User: The target is [Ribosomal protein bS18]-alanine N-acetyltransferase from Novosphingopyxis.

Target sequence: MEIIEKSFPAEFGEAWNARQLESMLALPSVDTLLARQDHRLSGFAISRRIFDECELLLIAVDPEFRRMGVGGLLLEHMISQSRDALVAKVFLEMREGNIAQALYSKFGFKPIGRRAQYYRGNDGECHDAVTLAVIL

Starting minibinder: MLEELLKMVEESKSFEELEEKLFKFLEEHKDAPSSEKIELMFGVVDKVHEKYPEVDAKEVIRIFSFYINPN

A model of the two together, with the target as the first chain:
Amino acid sequence: MEIIEKSFPAEFGEAWNARQLESMLALPSVDTLLARQDHRLSGFAISRRIFDECELLLIAVDPEFRRMGVGGLLLEHMISQSRDALVAKVFLEMREGNIAQALYSKFGFKPIGRRAQYYRGNDGECHDAVTLAVIL
Amino acid sequence: MLEELLKMVEESKSFEELEEKLFKFLEEHKDAPSSEKIELMFGVVDKVHEKYPEVDAKEVIRIFSFYINPN
Repeated sequence: MEIIEKSFPAEFGEAWNARQLESMLALPSVDTLLARQDHRLSGFAISRRIFDECELLLIAVDPEFRRMGVGGLLLEHMISQSRDALVAKVFLEMREGNIAQALYSKFGFKPIGRRAQYYRGNDGECHDAVTLAVIL
Repeated sequence: MLEELLKMVEESKSFEELEEKLFKFLEEHKDAPSSEKIELMFGVVDKVHEKYPEVDAKEVIRIFSFYINPN
């Protein structure tokens, strides 16, 4: 599996097409990492660096490539690049109870904040947002 | 489903109202494929920016990211 920056992959998997990738690459003020396997887009990560901090906005993985470690490799690469660039902290926000927390914990992300009652679901339940961070 | 979201943006009276509706919509469709949610995200982000130019595109991405599995 191969990681590339803001570059057009040769082929697309089931989940994405050229129009969607073009839209992603046109987003202002973000950095995009693409994961490829067998010349097909298997996943991507969107992040934004502000001064000495990096915010991870999204990791998405093509269903055809699930459970192949694509999300972990994208995260590993983003953290490695951040260290090389002397970034002090990488952080993200997620919904409390999101199963993705297990992935982030493997890379040393720890809770540093919470927004109580951040949004209300269909059943009237309020849900918290949690901020996770790793210090580099 | 995209037309519903675009109409939701068009009819909203503030980004705060829209944000609440987006969370409700995504919770209602939490079992939809991540590829579909990403397609919806890209389809709506430009419309949100057009109507609410003061809102950073990251706010839309963050809302959708709560419902997209990174594994």

Reply: All structures and binding outcomes here are predictions from modelled complexes, not measurements.

User: In the model, do the binder edits F to M at position 23, F to M at position 42 and S to Q at position 65 tighten or loosen the complex?

Reply: They loosen the modelled complex. Originally, binder F23 rests against target Y118 and Y119, binder F42 against target Q20, M24 and F44, and binder S65 against target L58. The variant cannot be placed reliably. Losing two aromatic rings may matter, but no edit is isolated.

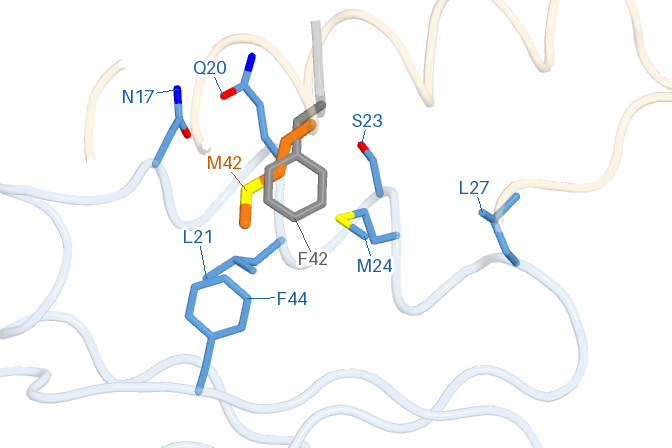
F to M at position 42, old side chain gray and new orange, with target residues including Q20, M24 and F44 in blue. Only one of the repeated predictions is pictured each time, with dashes for its possible hydrogen bonds; the discussion ignores those that don't recur across predictions.

User: Is F to Y at position 42 better, worse or the same as the incumbent, our best design so far?

Reply: About the same in predicted binding, so the starting design stays. The ring keeps target M24 and trades target Q20 and F44 for L21, suggesting room for a hydroxyl.

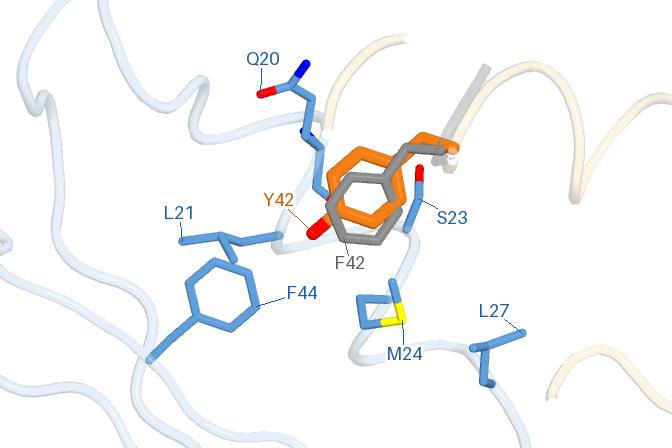
F to Y at position 42, near target Q20, L21, M24 and F44.

User: Is F to R at position 23, S to N at position 65 and P to N at position 70 an upgrade?

Reply: No, it's a large predicted downgrade, with no dependable placement. In the incumbent, binder P70 nestles against target I59, A100 and L103. Polar replacements for both P70 and F23 plausibly sacrifice hydrophobic contact.

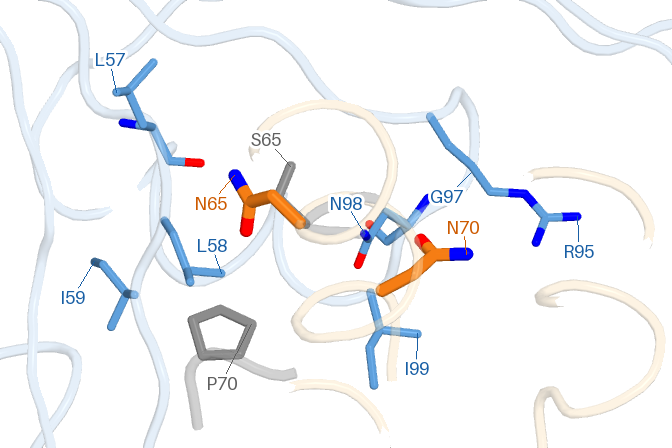
P to N at position 70 and S to N at position 65, overlaid on the earlier pose near target L58, I59 and N98.

User: Does S to N at position 35 tighten or loosen the complex?

Reply: It tightens the modelled complex, and this variant becomes the incumbent. The residue, in the binder's third helix, switches from target A15 to P63, while binder F66 gains a backbone hydrogen bond to target N98. The longer side chain may seat the binder slightly differently.

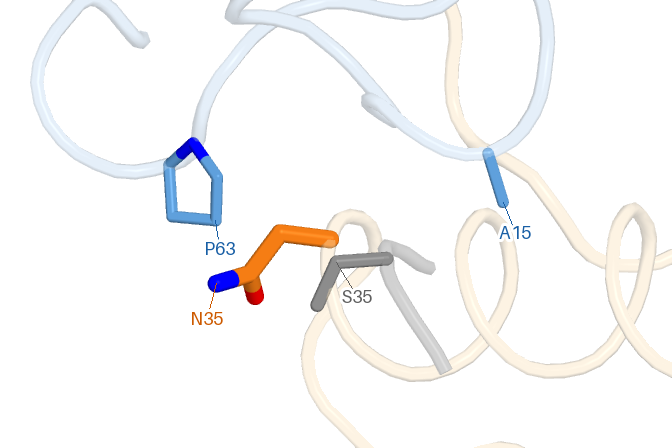
S to N at position 35, near target A15 and P63.

User: Is N to S at position 35, P to A at position 70 and N to Q at position 71 better, worse or the same?

Reply: Worse, by prediction. Binder S35 returns to target A15, and binder A70 keeps target I59 but loses A100 and L103. Binder Q71 gains a backbone hydrogen bond with target R67 and leans on L103, apparently without compensating.

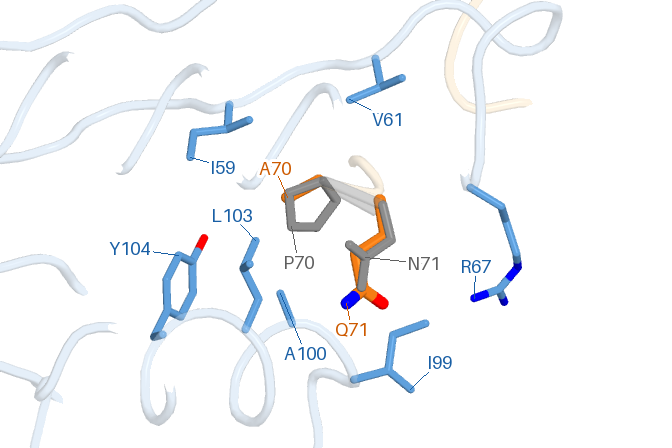
P to A at position 70 and N to Q at position 71, near target I59, R67, A100 and L103.

User: Is K to I at position 24, E to D at position 27 and I to W at position 61 an upgrade?

Reply: No, it's a predicted downgrade. Binder W61 keeps target L57 but exchanges L25 and L58 for M24 and L27, and binder D27 sits near the likewise negative target D123. Either bulk or repulsion could contribute.

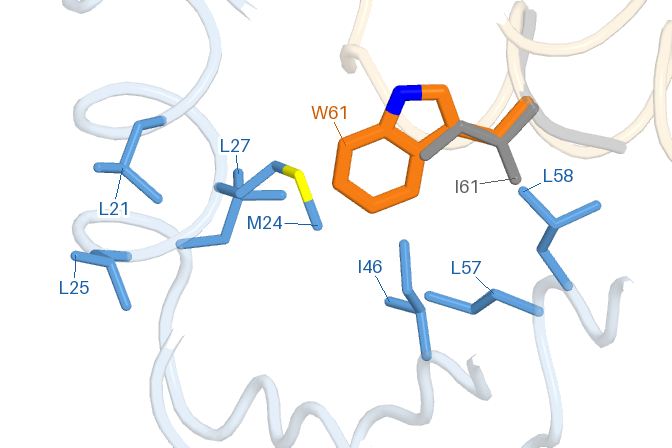
I to W at position 61, near target M24, L27, L57 and L58.

User: Do E to K at position 19, K to M at position 58 and Y to D at position 67 tighten or loosen the complex?

Reply: They loosen it in the model. Binder E19 and Y67 give up hydrogen bonds to target Y118 and Y119 respectively, and binder R62 loses its salt bridge to target E93. Binder M58 escapes repulsion from target R48 but forfeits the bridge to E55. A new bridge from binder D67 to target R95 seems insufficient repayment.

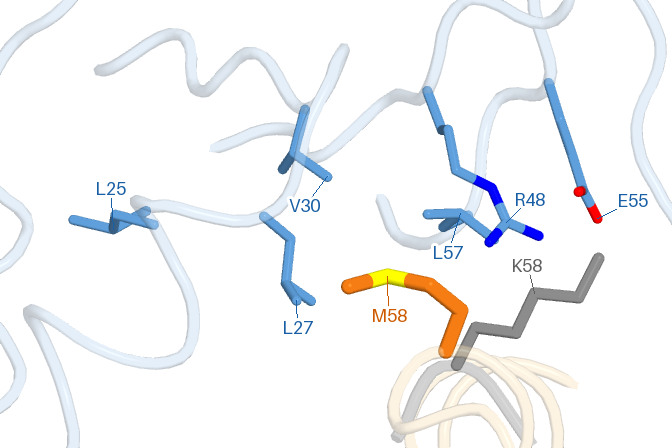
K to M at position 58, near target V30, R48, E55 and L57.

User: Is N to Y at position 71 better, worse or the same?

Reply: Predicted binding is worse. The binder's last residue goes from grazing target L103 to resting on it, but binder F42 loses target W16 and binder F66 its hydrogen bond to target N98. The cost may arise away from the edit.

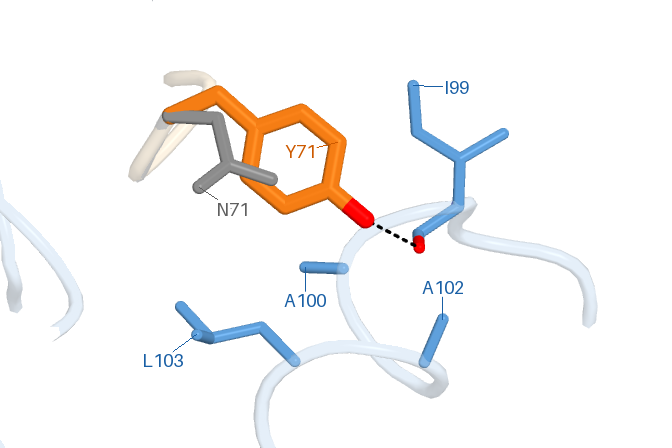
N to Y at position 71, near target A100 and L103.

User: Is M to A at position 41 an upgrade?

Reply: No, it's a large predicted downgrade. Binder M41 reaches from the third helix to target L58, and with alanine the model finds no convincing arrangement. The long nonpolar side chain probably fills space a methyl group cannot, and may also support the binder's fold.

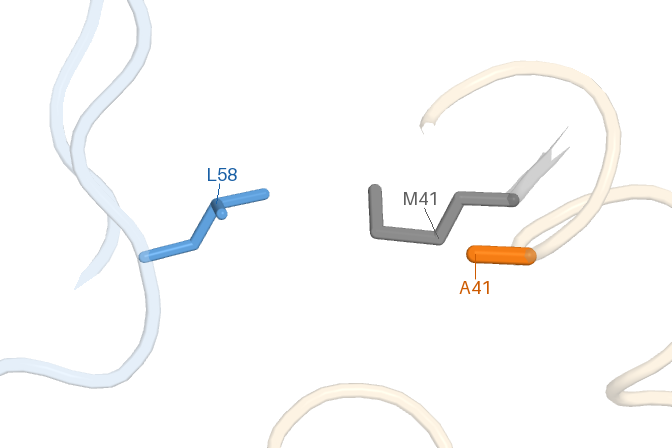
M to A at position 41, near target L58.

User: Does F to L at position 66 tighten or loosen the complex?

Reply: It loosens the computed complex. F66, in the binder's fourth helix, lies among target E93, M94, R95, Y118 and A129. Leucine loses target A129 and the backbone hydrogen bond to N98, suggesting that it underfills this pocket.

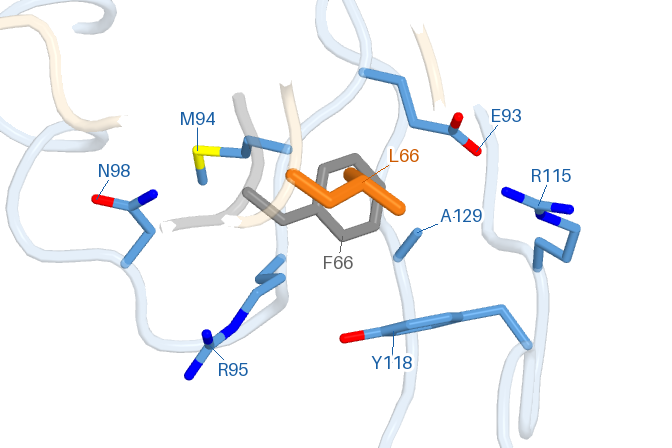
F to L at position 66, near target M94, R95, Y118 and A129.

User: Is A to G at position 57 better, worse or the same?

Reply: About the same in the prediction, so the incumbent stays. Glycine drops alanine's contact with target L25, which apparently contributes little.

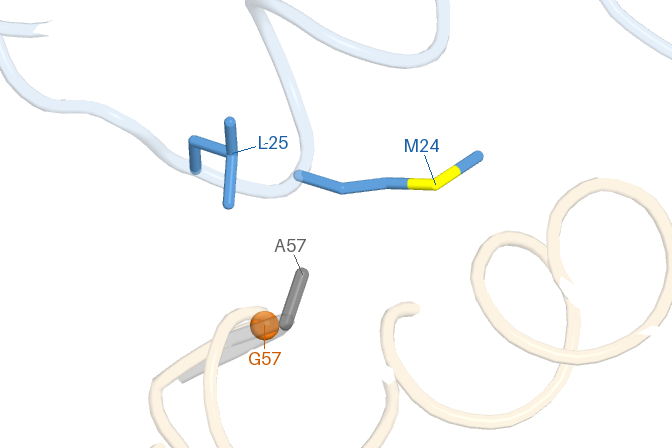
A to G at position 57, near target M24 and L25.

User: Is F to R at position 23 an upgrade by itself?

Reply: No, it's a large predicted downgrade, and the binder's placement becomes uncertain. F23, in the binder's second helix, offers a flat, nonpolar face to target Y118 and Y119. Flexible, charged arginine seems a poor substitute.

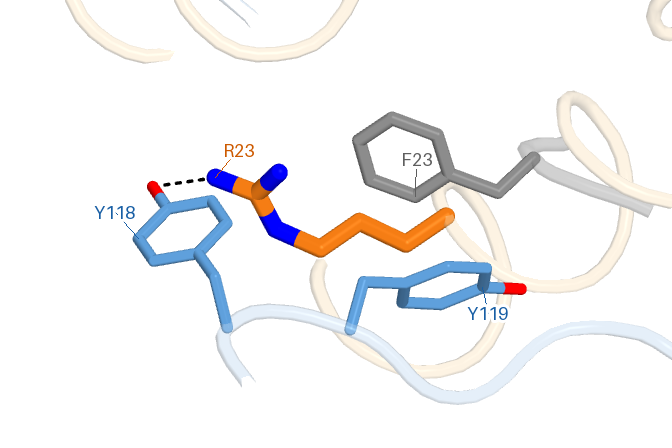
F to R at position 23, near target Y118 and Y119.

User: Does F to R at position 23, with N to S at position 35 and N to Q at position 71, tighten or loosen the complex?

Reply: It greatly loosens the modelled complex, again leaving no trustworthy placement. Arginine alone does similar damage, so losing the ring against target Y118 and Y119 is probably explanation enough.

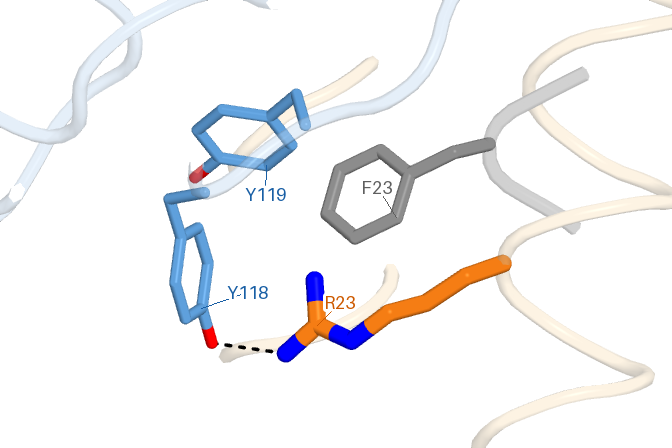
F to R at position 23, beside target Y118 and Y119.

User: Is I to V at position 38 better, worse or the same?

Reply: Better in predicted binding, so V38 joins N35 in the incumbent. This third-helix residue keeps target F44 and trades A60 for F12, while binder H49 gains target M24. A slightly smaller hydrophobic side chain may let the helix settle more comfortably.

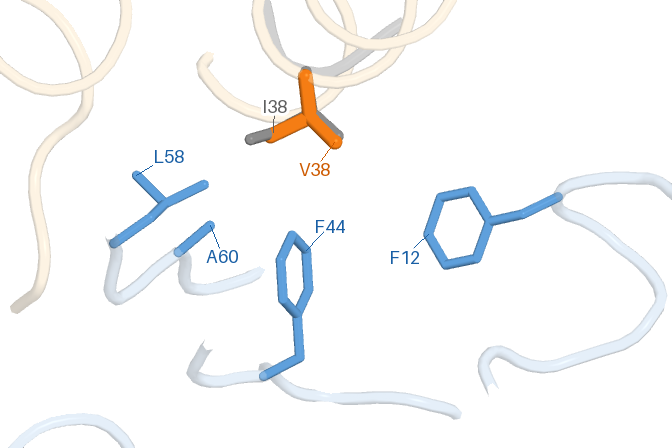
I to V at position 38, near target F12, F44 and A60.

User: Is E to D at position 19, K to T at position 24 and R to F at position 62 an upgrade?

Reply: No, it's a large predicted downgrade, and the binder shifts. Binder F62 still touches target E93 and Y118 but cannot supply arginine's salt bridge and hydrogen bond. The shorter binder D19 loses target Y118, and binder T24 only brushes target N122. The lost polar pairings together may explain it.

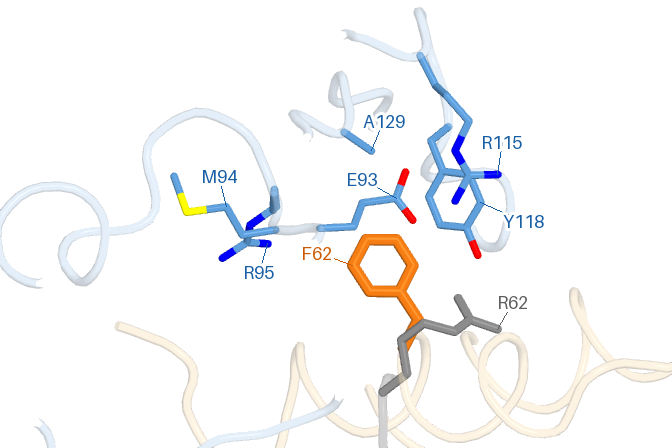
R to F at position 62, near target E93, R115, Y118 and A129.

User: Do F to W at position 23, D to P at position 46 and K to R at position 58 tighten or loosen the complex?

Reply: They loosen the predicted complex and move the binder. Its W23 retains both target tyrosines, but its position 46 loses target W16 and M24, and proline may distort the third helix. Binder R58 loses the bridge to target E55 while staying near the positive target R48.

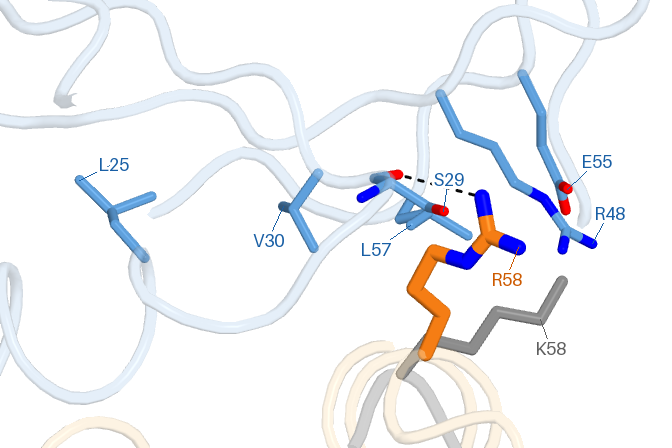
K to R at position 58, near target S29, R48 and E55.

User: Is K to Y at position 58 better, worse or the same?

Reply: The prediction is about the same, so the incumbent stays. Tyrosine lies against target R48 and L57. Relief from repulsion by target R48 may roughly offset the lost salt bridge to E55.

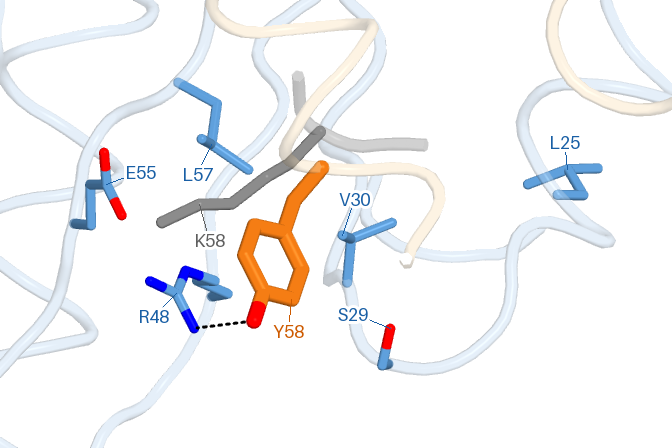
K to Y at position 58, near target R48, E55 and L57.

User: Is P to S at position 33 an upgrade?

Reply: No, it's a predicted downgrade. Either residue only skims target P63, so the local contacts don't explain it. Proline may help by stiffening this binder loop.

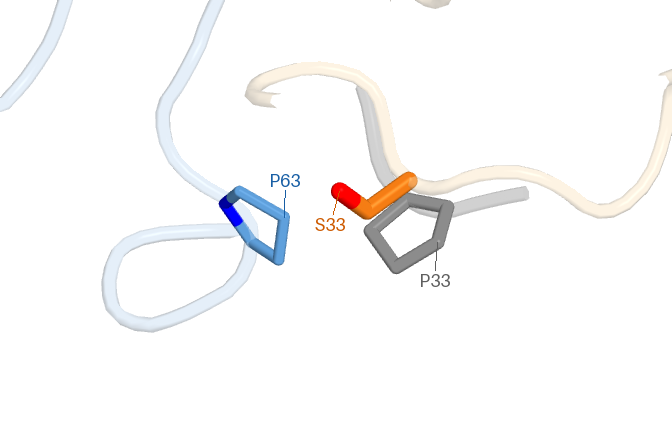
P to S at position 33, near target P63.

User: Do E to Q at position 20, P to D at position 33 and K to Y at position 58 tighten or loosen the complex?

Reply: They tighten the modelled complex, and all three enter the incumbent. The binder shifts, and its Q20 hydrogen-bonds to the backbone of target Y118 and R120, where glutamate has no lasting contact. An amide can donate hydrogen bonds that a carboxylate cannot. Binder Y58 hydrogen-bonds to target R48, while binder D33 hardly meets target P63, so proline is not essential there. Q20 is a plausible contributor, given that Y58 alone changes little, but its effect is not isolated.

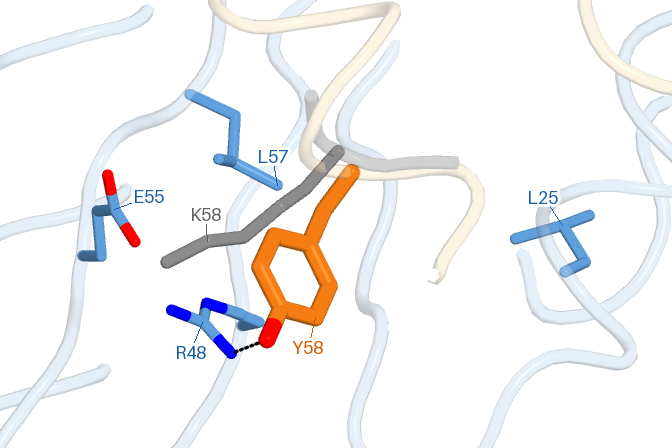
K to Y at position 58, near target L25, R48, E55 and L57.

User: Which design is best overall?

Reply: This last incumbent, predicted to bind far better than the start. It carries E to Q at position 20, P to D at position 33, S to N at position 35, I to V at position 38 and K to Y at position 58.

Final sequence: MLEELLKMVEESKSFEELEQKLFKFLEEHKDADSNEKVELMFGVVDKVHEKYPEVDAYEVIRIFSFYINPN

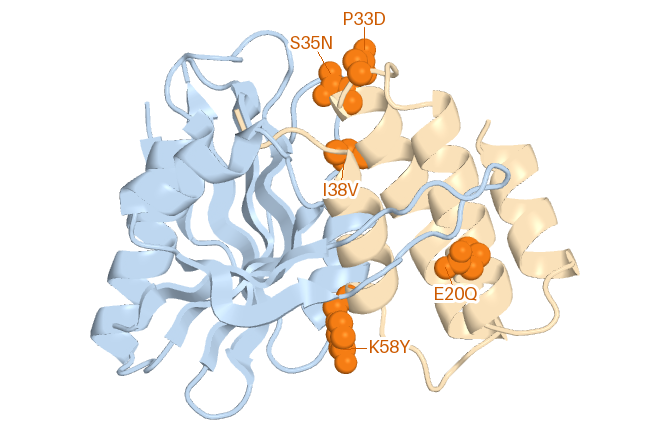
The final complex, target pale blue and binder pale orange, with side chains that differ from the start as orange spheres.

User: What does this target want from a binder?

Reply: The predictions favor hydrophobic anchors of the appropriate size: an aromatic ring at binder position 23 against target Y118 and Y119, methionine at 41 against target L58, and phenylalanine at 66 beside target M94 and A129. Near target F44, they prefer valine to isoleucine at binder position 38, and accept phenylalanine or tyrosine at 42. Binder I61 and P70 cover further nonpolar surface, though neither is tested alone.

Around these anchors, they favor polar partners: binder N35 near target W16 and P63, and binder Q20 and Y58 as a set with D33. Binder R62 also appears worth keeping for its salt bridge, which in the final complex is with target E55.

The clearest edits to avoid are arginine at binder position 23 and alanine at 41, followed by leucine at 66, serine at 33 and tyrosine at 71.